# Reshaping a minibinder against a Trm112 family protein

A lone tyrosine, the only aromatic residue in the binding site, sits on a short helix of the target, a Trm112 family protein from Planctomycetota. The site also takes in two loops whose hydrophobic side chains are flanked by charged ones. The binder is a 79-residue minibinder.

Target sequence: MPINLQPYAQLLVCPACRSRLIVDGPSFVCSSDSCRLRYAVKDDIPVMLSDEAQPVAPDAWVAIVQQATANHS

Starting binder: GKSKLSKKELKERMKQAISLLKEMTGVDVSVEAFEEADDDDDDWVDAFKELMEEFAKKSKKNAKTITTIAKNIYSTLLN

Predicted structure:
């Protein structure tokens, strides 16, 4: 089973903009539209480095945020 | 508009972070100094910082990643 990332999302923030993080599969995605960065998990450890983050296309980012908001309400 | 977390809530979040990092890395660290630290004097913050350094030292191959997690948690819980 993959590691549960939700507890980490509650403790960590985006290192670039300090917005909340959203769990998307085996990664974290910044919840800020102006940031839209994805942070990978390597060896079960979140790589919380802004210079190693991957940009998320706006369409994909909106879908990720919209899904996370629906689940959390 | 949410207010800052109380010291009790911040310490509880740091405790959760220590537990998650122990499970994630398999590194065995002593939490006694952190748990015994005085809530009123910020000693638990220094103890947390020392624990994160111990995690990084003992994990070696993941030291950079653990350091970024520690700084992230530390910065978040104090801001």
């Amino acid at each position: 089973m993959p590691i549960n990332l939700q507890p980490y999302a509650q403790l960590l923030v985006c290192p670039a903009c300090r917005s909340r993080l959203i769990v998307d599969g085996p990664s974290f995605v910044c919840s800020s539209d102006s940031c839209r960065l994805r942070y990978a998990v390597k060896d079960d450890i979140p790589v919380m480095l802004s210079d190693e983050a991957q940009p998320v296309a706006p369409d994909a980012w909106v879908a990720i945020v919209q899904q996370a908001t629906a689940n959390h309400s | 508009g949410k207010s800052k977390l109380s010291k009790k809530e911040l310490k509880e979040r740091m405790k959760q972070a220590i537990s998650l990092l122990k499970e994630m890395t398999g590194v065995d660290v002593s939490v006694e100094a952190f748990e015994e630290a005085d809530d009123d004097d910020d000693d638990w913050v220094d103890a947390f910082k020392e624990l994160m350094e111990e995690f990084a030292k003992k994990s070696k191959k993941n030291a950079k990643t653990i350091t970024t997690i520690a700084k992230n948690i530390y910065s978040t819980l104090l801001n």

Every structure and outcome here is computed, and none is measured. At the start, binder helix 1 lies against the target's P7, Y8, Q10 and L11, while helix 4 crosses the target loops carrying L12 to R18 and I45 to L49. Each mutant is compared with the parent sequence, the best design so far.

## R to Y at position 13, T to L at position 68

Binder R13 hydrogen-bonds to the backbone of target Q10 and touches L11, while binder T68 rests on target M48 and L49. By the model's reckoning, this mutant is a weaker binder than the parent sequence, which stays. No reliable pose emerges. Losing arginine's reach or crowding position 68 could be responsible.

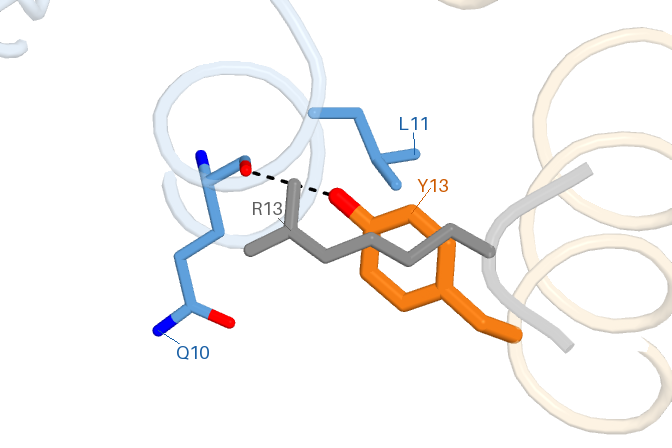
R to Y at position 13 near target Q10 and L11, with the old side chain gray, the new one orange and target residues blue. Only one of the repeated predictions is pictured each time, with dashes for its possible hydrogen bonds; the text goes by what most predictions agree on, which may be fewer bonds.

## K to Y at position 64, I to M at position 69, T to F at position 76

Binder K64 touches target L49 and forms a salt bridge with E52. Binder I69 and T76 meet target P46 and V13, respectively. The predicted grip is looser, so the mutant is dropped. Its placement is uncertain, but tyrosine cannot supply the salt bridge, and the other side chains may fit poorly.

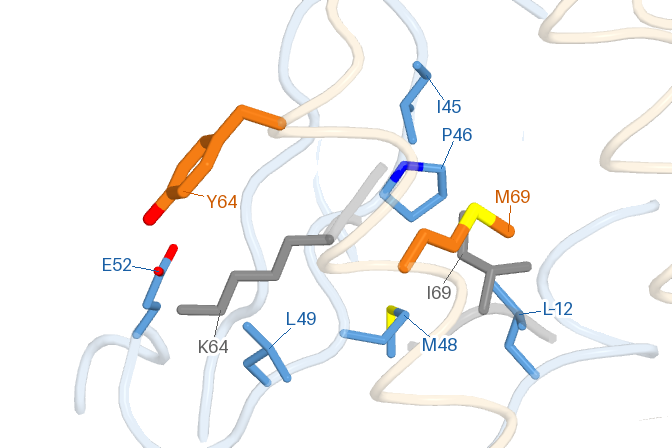
I to M at position 69 and K to Y at position 64, near target P46, L49 and E52.

## L to I at position 20, I to V at position 66, N to A at position 72

Binder L20 lies against target P7 and Y8, and binder I66 grazes target I45. Binder N72 contacts target L12 and V13, hydrogen-bonding to the latter's backbone. The computed verdict is destabilizing for binding, and the parent sequence stands. There is no dependable pose, though alanine's inability to make a side-chain hydrogen bond is one plausible cost.

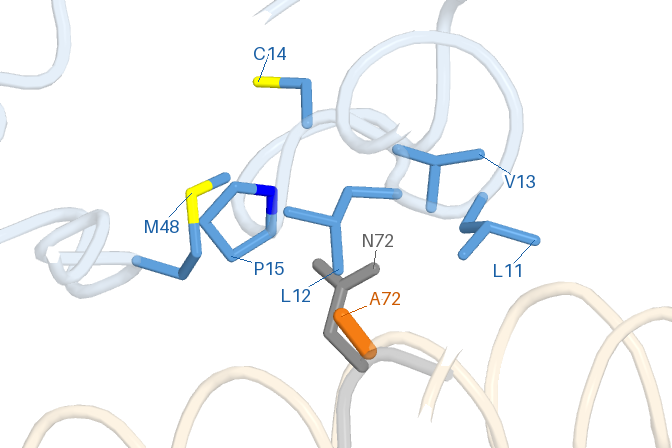
N to A at position 72, laid onto the earlier design's pose, near target L12, V13 and M48.

## T to N at position 76

Binder T76 leans on target V13. The mutant is predicted to bind more strongly and becomes the parent sequence. N76 keeps that contact and adds a hydrogen bond to the backbone of target L11. Asparagine's amide extends farther than threonine's hydroxyl, which probably brings the backbone within reach.

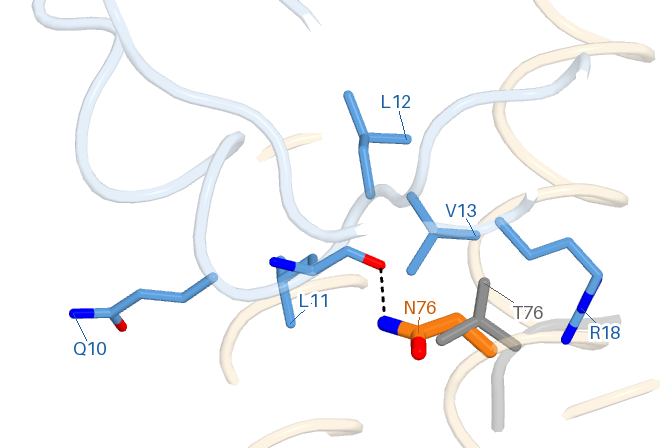
T to N at position 76, near target Q10, L11 and V13.

## L to M at position 20, N to S at position 72, I to M at position 73

Binder L20 covers target P7 and Y8, binder N72 grips target L12 and V13, and binder I73 touches target L11 and L12. The model rates this mutant a far weaker binder, and it is discarded.

S72 still hydrogen-bonds to the backbone of target V13 but loses asparagine's packing. M73 keeps the same partners, while binder M20 and N76 both gain target L11. The hydrogen bond alone may be insufficient at position 72, although the flexible methionines could also be costly.

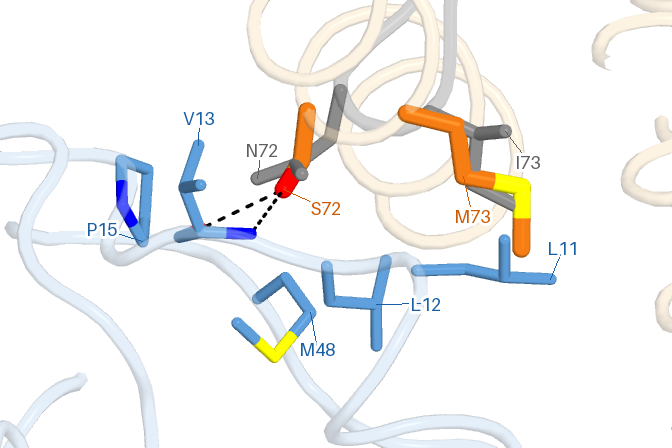
N to S at position 72 and I to M at position 73, near target L11, L12 and V13.

## A to L at position 17

Binder A17 only brushes target L11. The modelled grip becomes much looser, so alanine stays. No trustworthy pose is found, but this single substitution suggests that there is little room between helix 1 and the target here.

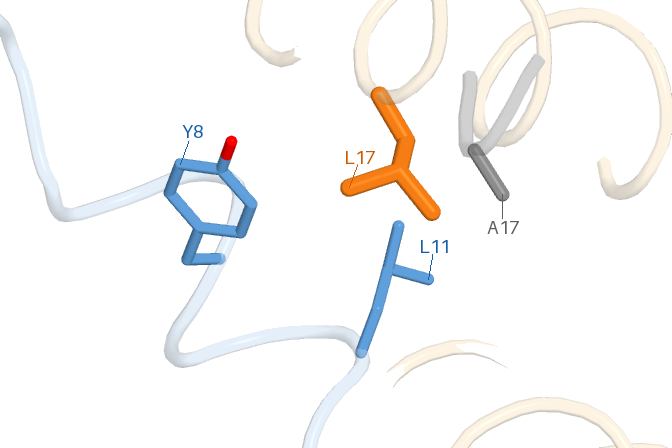
A to L at position 17, near target Y8 and L11.

## R to F at position 13, L to P at position 20, N to Q at position 79

Binder R13 engages target Q10 and L11, binder L20 meets target P7 and Y8, and binder N79 skims target R18. The combination is predicted to be strongly destabilizing for binding and is set aside, with no convincing pose. Proline may disrupt helix 1, and phenylalanine lacks arginine's hydrogen-bond donors.

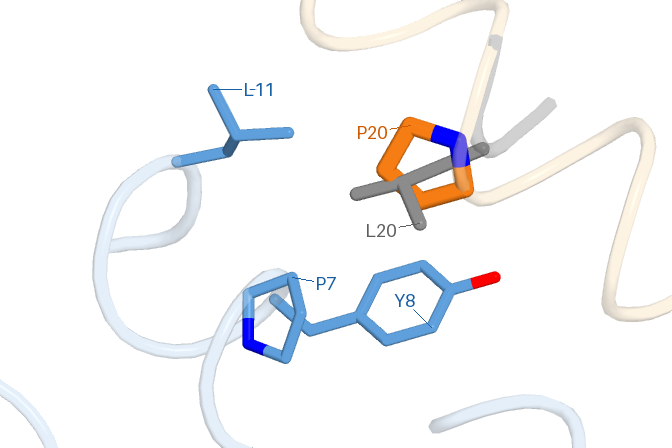
L to P at position 20, near target P7, Y8 and L11.

## I to L at position 69, N to W at position 76

Binder I69 sits on target P46, while binder N76 touches target V13 and bonds to the L11 backbone. The mutant is expected to bind far less strongly and is not kept. Its pose is unresolved. Both mutants with an aromatic residue at 76 fare poorly, hinting at crowding, but both also alter position 69.

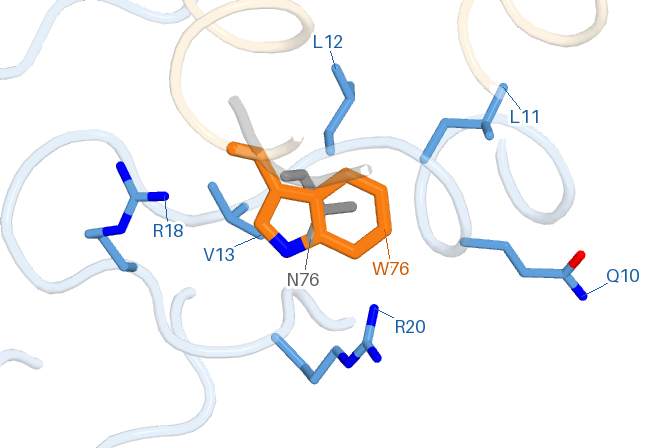
N to W at position 76, near target L11, V13 and R18.

## D to E at position 40

Binder D40 lies in a loop with no persistent target contact. In the model, the mutant binds about as well as the parent sequence, which is retained. E40 also makes no lasting contact and carries the same charge, so little change is unsurprising.

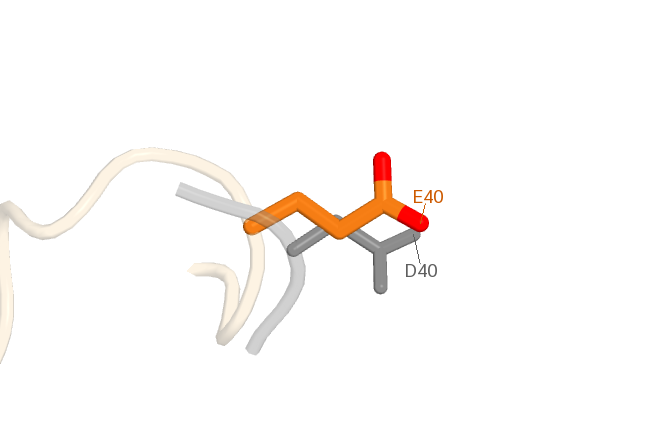
D to E at position 40, with no target residue close enough to draw.

## M to W at position 24, I to M at position 66

Binder M24 nestles against target Y8, I45 and P46, and binder I66 touches target I45. The computed grip loosens, and neither substitution is kept. Yet W24 retains those partners, reaches target I3 and hydrogen-bonds to the backbone of target D44, while M66 still meets I45. The contacts do not explain the decline.

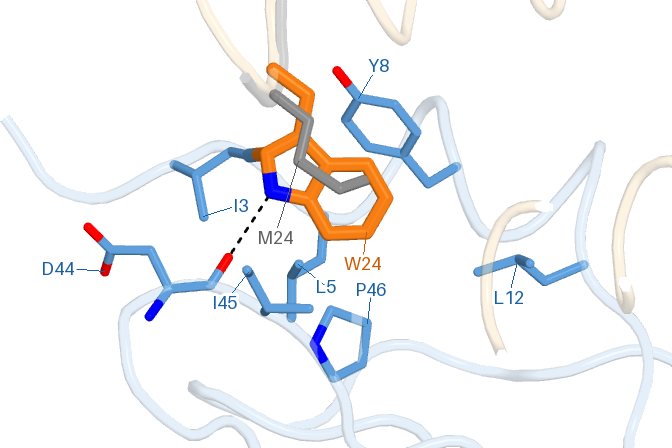
M to W at position 24, with the old binder laid onto the new pose, near target I3, Y8, D44, I45 and P46.

## T to R at position 65, I to V at position 69, Y to K at position 74

Binder T65 and I69 contact target I45 and P46, respectively, while binder Y74 has no regular partner. The predicted effect is stabilizing for binding, and all three substitutions enter the parent sequence.

R65 lies along target I45 and K42, despite sharing the lysine's positive charge. V69 keeps target P46, and K74 makes no stable contact. Arginine's long stem may add useful packing, or compact valine may seat better, but the effects cannot be separated.

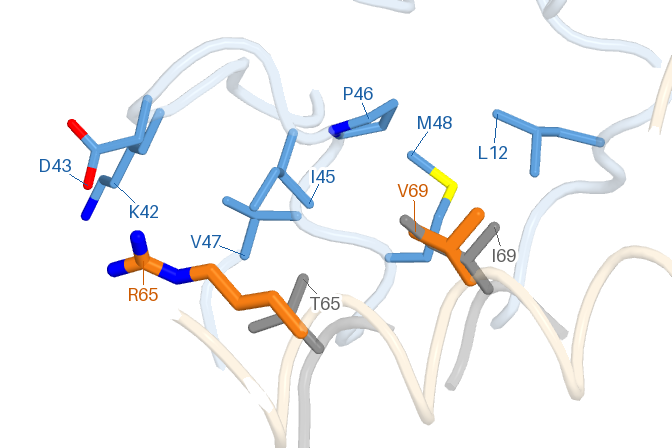
T to R at position 65 and I to V at position 69, near target K42, I45 and P46.

## G to S at position 1, T to A at position 68, S to L at position 75

Binder G1 has no consistent target contact, binder T68 meets target M48 and L49, and binder S75 hydrogen-bonds to target R18. The model expects stronger binding, so all three are carried forward.

S1 stays uninvolved, A68 keeps both partners, and L75 trades the hydrogen bond for packing against R18. Binder K64 regains its salt bridge with target E52, and binder N76 now rests on target L11. Alanine may let helix 4 settle closer, consistent with the earlier setback involving leucine at 68. Both alanine and leucine also favor helices.

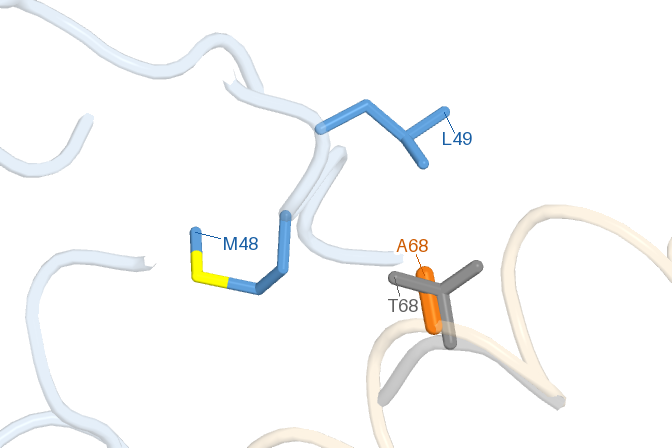
T to A at position 68, near target M48 and L49.

## K to R at position 61, A to I at position 70

Neither binder K61 nor A70 holds a contact with the target. By the model's estimate, this mutant is a stronger binder, and it becomes the parent sequence.

The new side chains also lack lasting contacts. Elsewhere, binder R13 gains packing against target Q10 and binder Q16 reaches target L11, while binder N76 loses its packing there. Any benefit is probably indirect, perhaps through a shift in the binder's helices.

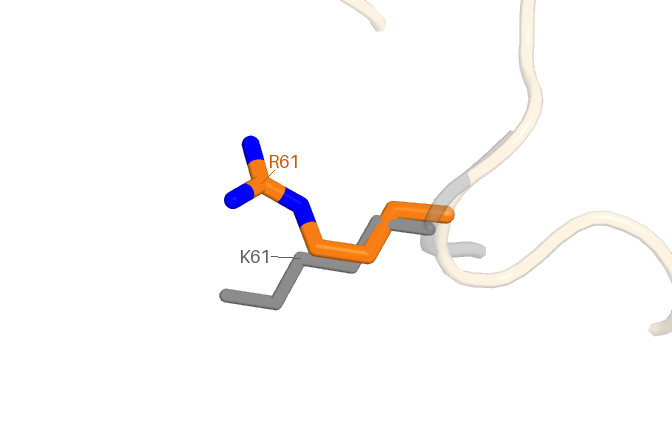
K to R at position 61, with no target residue close enough to draw.

## M to L at position 24, V to A at position 27, K to D at position 71

Binder M24 spans target Y8, I45 and P46, whereas binder V27 and K71 have no persistent partners. The predicted grip is about the same, so the parent sequence stays.

L24 keeps only I45, and A27 and D71 remain uninvolved. Binder R13 gains a hydrogen bond to target Q10 as binder N76 loses one to that residue's backbone. Methionine's wider reach appears dispensable in this combination.

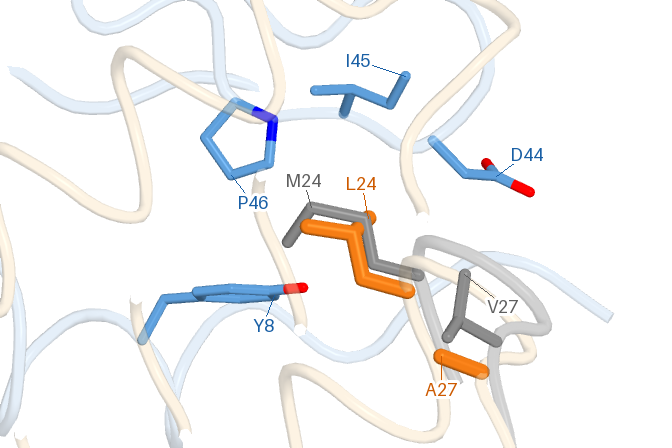
M to L at position 24 and V to A at position 27, with target Y8, I45 and P46.

## D to E at position 40, in the updated parent sequence

Binder D40 still has no regular target partner. The computed verdict is neutral for binding, and aspartate remains. E40 again stays out of the interface, suggesting that either acid serves in this loop.

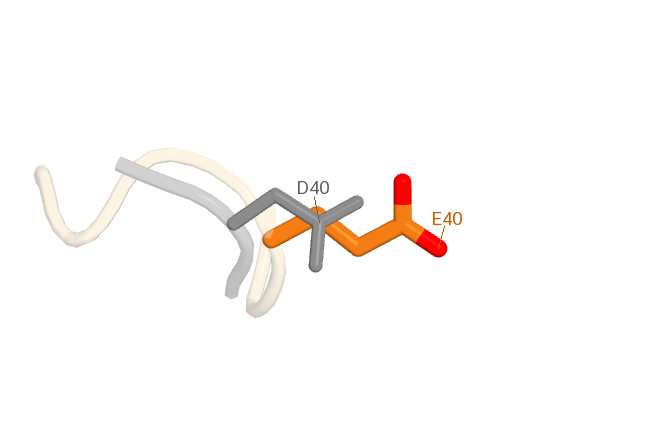
D to E at position 40, again with no target residue close enough to draw.

## K to P at position 7, L to I at position 51

Binder K7 in helix 1 and L51 in helix 3 make no sustained target contact. The mutant is predicted to bind about as strongly, leaving the parent sequence unchanged. Neither replacement engages the target. Proline is probably tolerated because it falls at the start of helix 1, where its missing backbone hydrogen matters little.

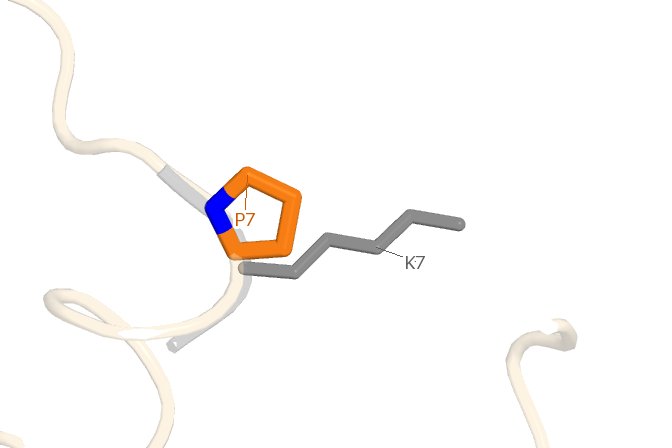
K to P at position 7, with no target residue close enough to draw.

## What this target wants from a binder

The best design carries S1, R61, R65, A68, V69, I70, K74, L75 and N76. It is predicted to bind far better than the starting binder, with a confidently modelled interface.

Final binder: SKSKLSKKELKERMKQAISLLKEMTGVDVSVEAFEEADDDDDDWVDAFKELMEEFAKKSKRNAKRITAVIKNIKLNLLN

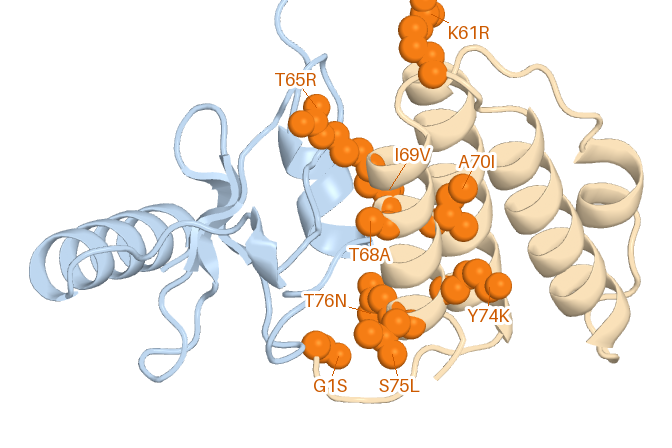
The final complex, with the target pale blue, the binder pale orange and side chains that differ from the start as orange spheres.

The predictions favor hydrophobic packing combined with hydrogen bonds to the target's backbone. On helix 4, binder N72 bonds to target V13 and binder N76 to target Q10 and L11, with the gain from N76 shown in isolation. Compact binder A68 and V69 meet target L49 and P46, and binder I66 and I73 cover target I45 and L12. Binder K64 pairs with target E52, while binder R65 and L75 lie along target K42 and R18.

On helix 1, the predictions favor R13 for the backbone of target Q10, small A17 against target L11, L20 over target P7 and Y8, and methionine or leucine at 24 beside target I45.

The clearest thing to avoid is leucine's bulk at binder position 17. Aromatics at 13, 24, 64 or 76, leucine at 68, and replacements for L20 or N72 also accompany weaker predicted binding, though only in combination with other substitutions. Extra contacts alone do not ensure a better prediction.